The starting nanobody sat against its target, an LXG domain-containing protein from Lysinibacillus, mainly through CDR2 and the neighbouring framework, with a smaller contribution from CDR3. All structures and effects on binding described here came from a structure prediction model, not from laboratory experiments.

Target sequence: MYSIANFKILVDKQAEIDKIYQQCTHIIESTVTPKLQAEVDRLLKLIEDKLSKQGFTVTKTSTGLIANYQEATINVDKHSKNLEEWFYINLNSYAKDQVGIVLDMSPIMMPRISNQLDGYTDIIEQMTDTLKQAKSLQKACTNPTFIYKTQGNKVFQSAQDVVDYYFQA

Starting nanobody: EVQLVESGGGLVQPGGSLRLSCAASGFTFSKYVMSWVRQAPGKGLEWIGRIYFFGYTEYNPSLQSLVTISRDNSKNTLYLQMNSLRAEDTATYYCARNGKFGADEIDYWGQGTTVTVSS

Predicted complex (target, then binder):
């Protein structure tokens, strides 16, 4: 049974959610994107420095770097994926992996897509949860930090951890 | 009426790439979160990811390195780019719309497009 009061609550919450997501668009462009690029630059610099100290000749490419030592080749190639920066890391044909730089935020709740949600109960309650998620995204975008994920879902907190993982001396 | 029509499926060799499209009509596409979901033969539904109207994406962690979701709000079209395809990526791929008043709930499904990865 619907009421005008409840309908107004739904409309007001949706308007607030929409406003937050619009603000996130601006914050992403002005703050998240530049800081993500800085993390990309930091990761590539750390890789370059590490491999150079280990005797590789490192050449920058338009998408990353290539490091050579005799017949050994290490190729680090960036490929962008929306607000994520992913890298293929290839050591000749010996090892291949991917690592991504992603925004650090509350765990993404995978939706339940089987038959239905954990019981539809109250649209207002669902919208309250959505509003909380939108506010969490806004907070994460305002002071962005990043984590590093591998293809196998291993997570690192810093670029140095990634370098240590792939390029241990 | 809400309609979601997928296209671009077919046969592709392992290691290949494929771009799926979903044409949306009957609603204001630019105001909805959209999802991709797949179902391999004999398996359950697997959520691939979603894209917000402003371009922010969220992915199933197990597929994050293989897929890219994008949208063109001026064309009412949702896209799924898949790269480095494997035999286990053989599935029917569904375009899905997330409900406006419950962002995690899918309220409309396309009929699906079949992708077969085989040599």

Residues are numbered sequentially along each chain, not by an antibody scheme. The binder's framework residues V37, L45, W47 and W109 gathered around I113 in a target loop. In CDR2, Y52, F53 and F54 met the target's helical Y21, while Y56 lay against target L83 and L137. Each round edited the parent, meaning the best design up to that point.

## Round 1: G102→N

G102 in CDR3 had no steady contact with the target. Changing it to asparagine was predicted to diminish binding, and the parent stayed. The variant could not be placed with confidence, so its contacts offered no explanation.

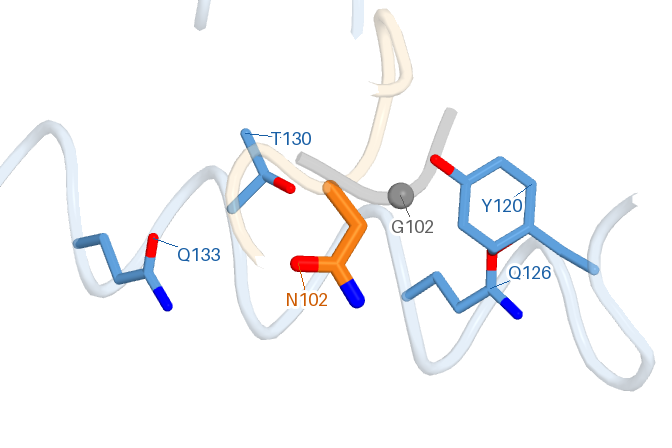
G102→N, with the old residue in gray, the new side chain in orange, and target Y120, Q126, T130 and Q133 in blue. These views use one predicted model apiece and draw its polar contacts as dashes; the text counts only contacts that most of the models share.

## Round 2: Y52→N

This edit replaced the CDR2 tyrosine that leaned on target Y21 with a small amide. It came out behind in the prediction and was dropped. No reliable pose emerged, but losing the contact between aromatic rings was a plausible cause.

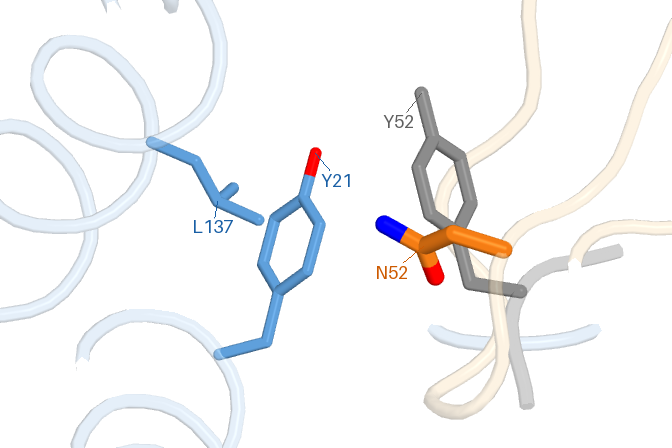
Y52→N beside target Y21 and L137.

## Round 3: I106→M

I106 in CDR3 only grazed target I113. Methionine brought a large predicted gain, and this variant became the parent. M106 packed against both P111 and I113 of the target loop, probably because its longer, unbranched chain could reach further across that nonpolar surface. Elsewhere, binder F101 gained a backbone hydrogen bond to target Q14, while framework hydrogen bonds to target K81 and E84 disappeared.

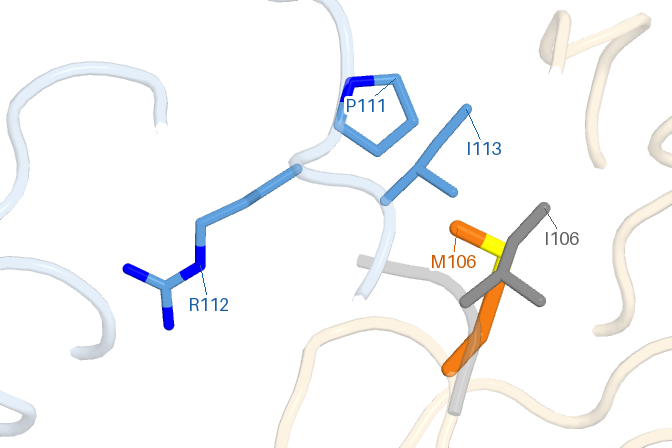
I106→M at target P111, R112 and I113.

## Round 4: F101→T/A103→L

In CDR3, F101 touched target V11 and Q14 and made its backbone bond to the latter, whereas A103 hardly reached target Q126. Editing both left predicted binding about the same, and neither edit was kept. In a shifted pose, T101 met target I17, and L103 lay against target T130 with a backbone hydrogen bond to it. The new contacts may simply have offset the lost ones.

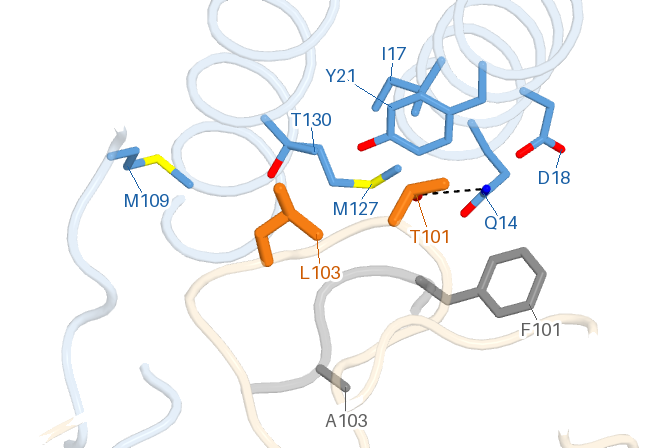
F101→T/A103→L near target Q14, I17 and T130, with the old binder laid onto the new pose.

## Round 5: Y56→I

Y56 in CDR2 rested on target L83, M105 and L137. With isoleucine there, predicted binding was stronger, and the edit was carried forward. The pose shifted, and I56 kept those partners while adding target I28, L103 and C141. A compact aliphatic side chain probably fitted this hydrophobic pocket better than a long ring ending in a hydroxyl. Binder R50 also gained a hydrogen bond to the backbone of target M109, and binder Y52 reached target L137.

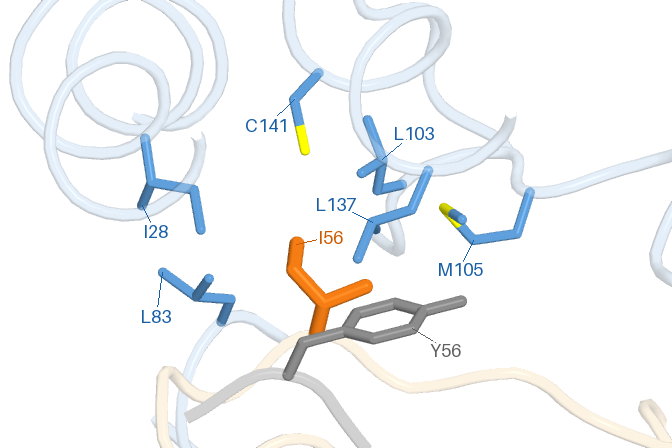
Y56→I among target I28, L83, L103, M105, L137 and C141.

## Round 6: F53→S/I56→Y

Both edits fell in CDR2, where F53 touched target Y21 and I56 occupied the hydrophobic pocket. The pair came out far behind in the prediction and was discarded. The binder shifted, S53 found no steady partner, and Y56 retained only target L83 and L137. Packing seemed to suffer at both sites, though the cost of each could not be separated.

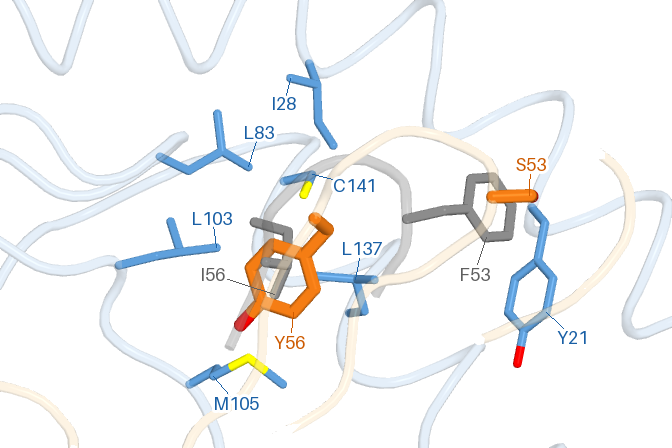
F53→S/I56→Y with target Y21, I28, L83, M105 and L137.

## Round 7: R50→Y

R50 in CDR2 hydrogen-bonded to target Q133 and the backbone of target M109. Tyrosine was expected to reduce affinity sharply, so arginine stayed. Y50 still bonded to Q133 but not to M109, and binder Y59 lost its bond to target E84. A rigid phenol probably could not match the reach and multiple hydrogen-bond donors of arginine.

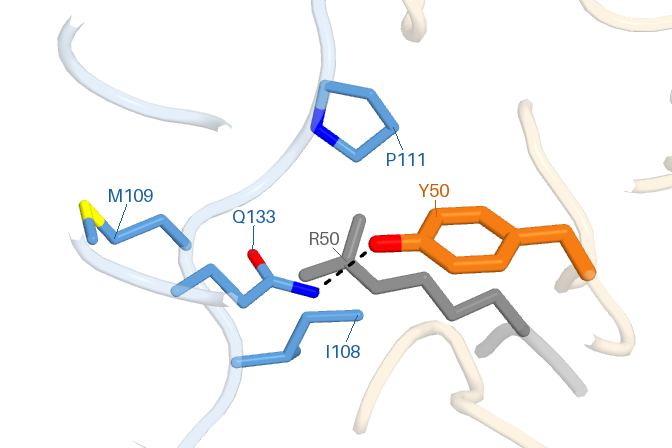
R50→Y near target I108, M109, P111 and Q133.

## Round 8: R50→N/Y52→Q

Here amides replaced both R50, with its bonds to target M109 and Q133, and Y52, which touched target Y21 and L137 and also bonded to Q133. The predicted loss was large, and the parent stood. There was no trustworthy pose to inspect. Removing arginine's reach and the aromatic ring together may have left CDR2 poorly anchored.

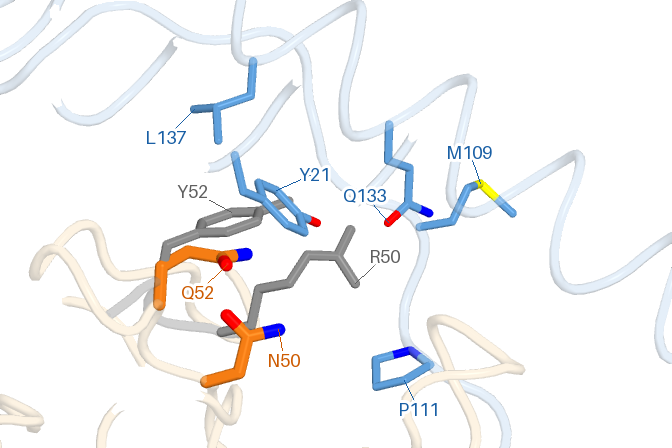
R50→N/Y52→Q with target Y21, M109, Q133 and L137.

## Round 9: I56→Y/M106→L

I56 sat in the target's hydrophobic pocket, and M106 in this parent lay on target P111. Predicted binding was weaker with the two edits, and both were dropped. Y56 touched target L83, M105 and L137 but missed the rest of the pocket, while L106 contacted target I113 instead of P111. Round 5 made tyrosine the likelier culprit, leaving the effect of leucine unresolved.

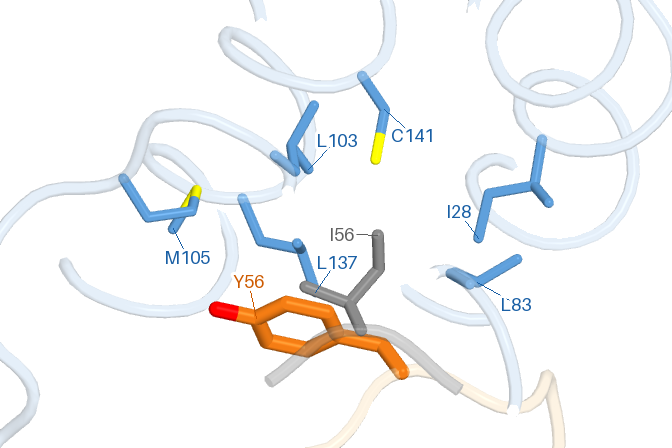
I56→Y among target I28, L83, L103, M105, L137 and C141.

## Round 10: F101→S

This edit removed the CDR3 ring of F101, a residue that contacted target V11 and Q14 and made a backbone bond to Q14. The prediction was essentially unchanged, and the parent was retained. S101 touched target I17, and binder D104 met target P111 while coming close to the like-charged target D129. The ring appeared to contribute little overall.

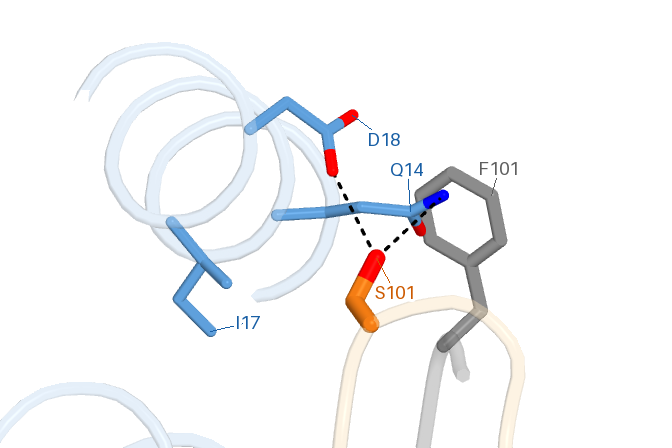
F101→S near target Q14, I17 and D18, with the old binder laid onto the new pose.

## Round 11: G102→N/D104→N

Both CDR3 residues were at the edge of contact, G102 brushing target L10, I123 and M127, and D104 brushing target L117 and Q126. The double edit came out ahead in the prediction and gave the new parent. N102 hydrogen-bonded to Q126 and T130 on a target helix and touched M127, while N104 packed against target P111 and Y120. Binder F101 moved toward target I17 and D18, giving up its backbone bond to Q14.

G102→N alone had been a predicted loss in round 1, so context seemed to matter. Removing the negative charge near target D129 may have let the loop settle against the helix. However, the parent had also acquired M106 and I56, and no variant isolated D104→N.

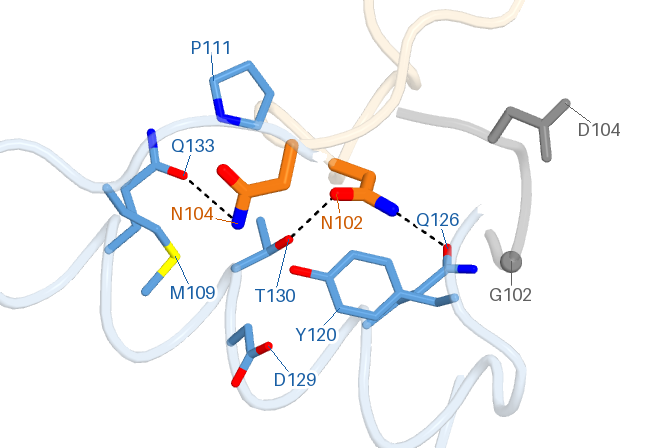
G102→N/D104→N near target P111, Y120, Q126, D129 and T130, with the old binder laid onto the new pose.

## Round 12: Y52→N/I56→Y

Y52 spanned target Y21 and L137 and bonded to Q133, while I56 filled the adjacent pocket. Changing both was predicted to diminish binding greatly, and the variant was set aside. Its pose was too uncertain to interpret, although each incoming residue had already fared worse than the one it replaced.

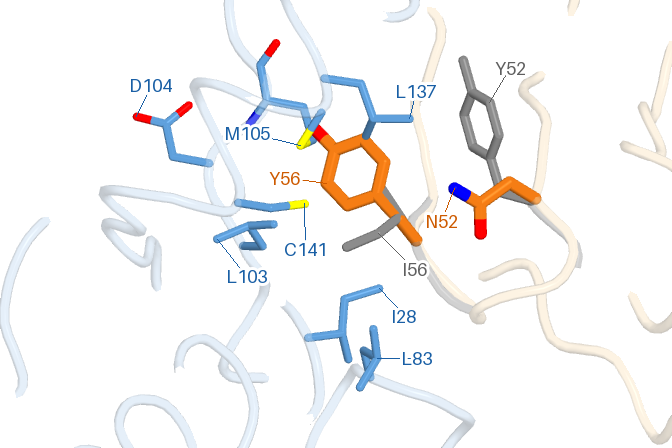
Y52→N/I56→Y near target I28, L83, M105 and L137, with the variant laid onto the earlier design's pose.

## Round 13: I56→Y

This time I56, in contact with target I28, L83, M105, L137 and C141, was changed alone. The result was a predicted loss, so isoleucine remained. Y56 did not reach I28 or C141, binder Y52 lost target L137, and binder T57 lost its bond to target E84. New hydrogen bonds from binder G55 and Q64 apparently could not make up for the poorer fit.

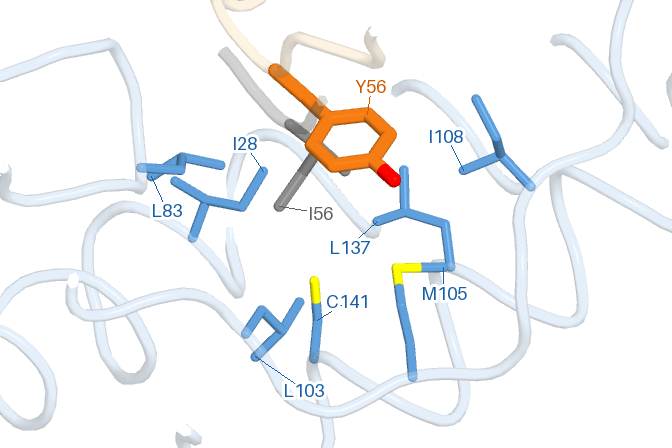
I56→Y with target I28, L83, M105, L137 and C141.

## Round 14: Y52→L

Y52 still touched target Y21 and L137 and bonded to Q133. Leucine, hydrophobic but lacking a ring or hydroxyl, made predicted binding much weaker and was not kept. The model gave no dependable pose. Since asparagine had also fallen behind here, the position probably needed tyrosine's particular shape and perhaps its hydrogen bond.

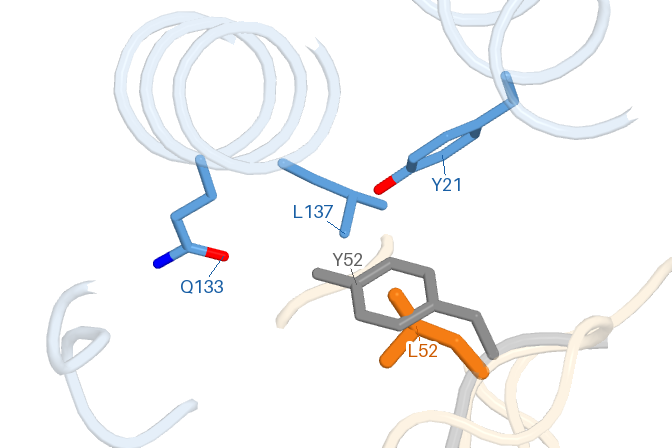
Y52→L beside target Y21, Q133 and L137.

## Round 15: R50→L

In this parent, R50 held its hydrogen bond to the backbone of target M109. The leucine variant came out far behind in the prediction and was dropped. L50 made no lasting contact with the target, and binder N104 lost target Y120. As with tyrosine in round 7, the missing link to the target backbone was the likely cause.

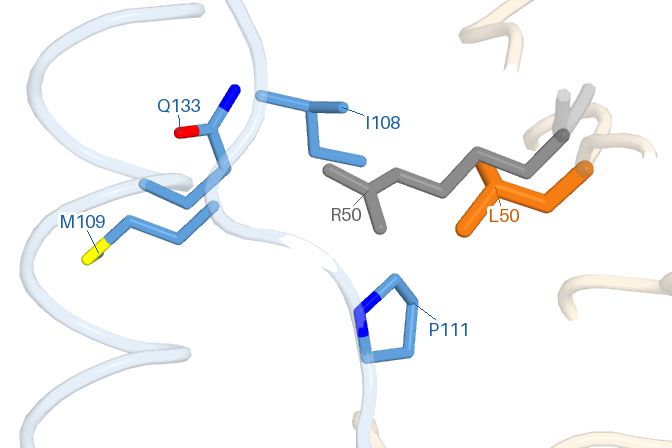
R50→L near target I108, M109, P111 and Q133.

## Round 16: F101→Y

F101 now lay along target Q14, I17 and D18. Adding a hydroxyl made no appreciable difference to predicted binding, and phenylalanine stayed. Y101 kept Q14 and D18 but not I17, consistent with a tolerant position on a partly polar surface.

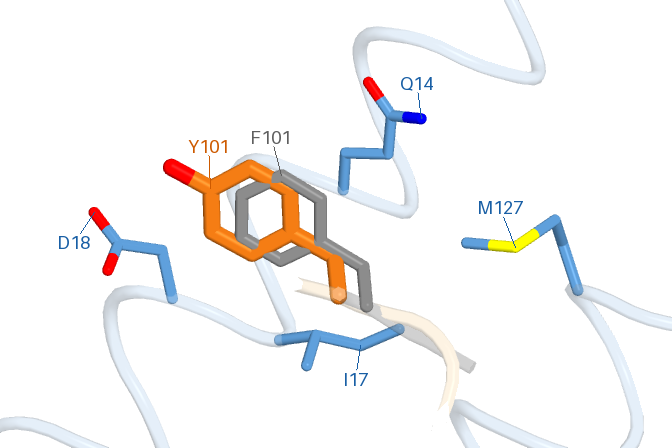
F101→Y with target Q14, I17, D18 and M127.

## The final design and what the target favors

The best design came from round 11 and carried Y56→I/G102→N/D104→N/I106→M. Its predicted binding was far stronger than that of the starting nanobody, and its interface was modelled with confidence.

Final nanobody: EVQLVESGGGLVQPGGSLRLSCAASGFTFSKYVMSWVRQAPGKGLEWIGRIYFFGITEYNPSLQSLVTISRDNSKNTLYLQMNSLRAEDTATYYCARNGKFNANEMDYWGQGTTVTVSS

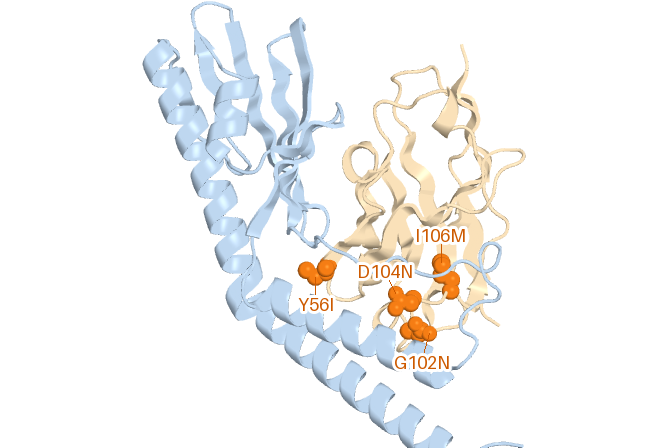
The whole final complex, with the target in pale blue, the binder in pale orange, and side chains that differ from the start as orange spheres.

The predictions favored an interface built around CDR2. That meant a compact aliphatic isoleucine at 56 for the pocket of target I28, L83, M105, L137 and C141, a tyrosine at 52 for target Y21, L137 and Q133, and an arginine at 50 to reach the backbone of target M109. Binder F53 and F54 added aromatic packing on target Y21, and framework V37, L45 and W47 enclosed target I113, though none of these was edited alone.

In CDR3, the predictions favored a flexible, nonpolar methionine at 106 against target P111 and I113, and neutral amides at 102 and 104 as a pair, the first bonding to target Q126 and T130. Position 101 accepted both small polar and aromatic side chains. The choices to avoid were tyrosine at 56, smaller nonaromatic residues at 52, and replacements at 50 that gave up the bond to the target backbone. Asparagine at 102 was favored only alongside the other retained edits.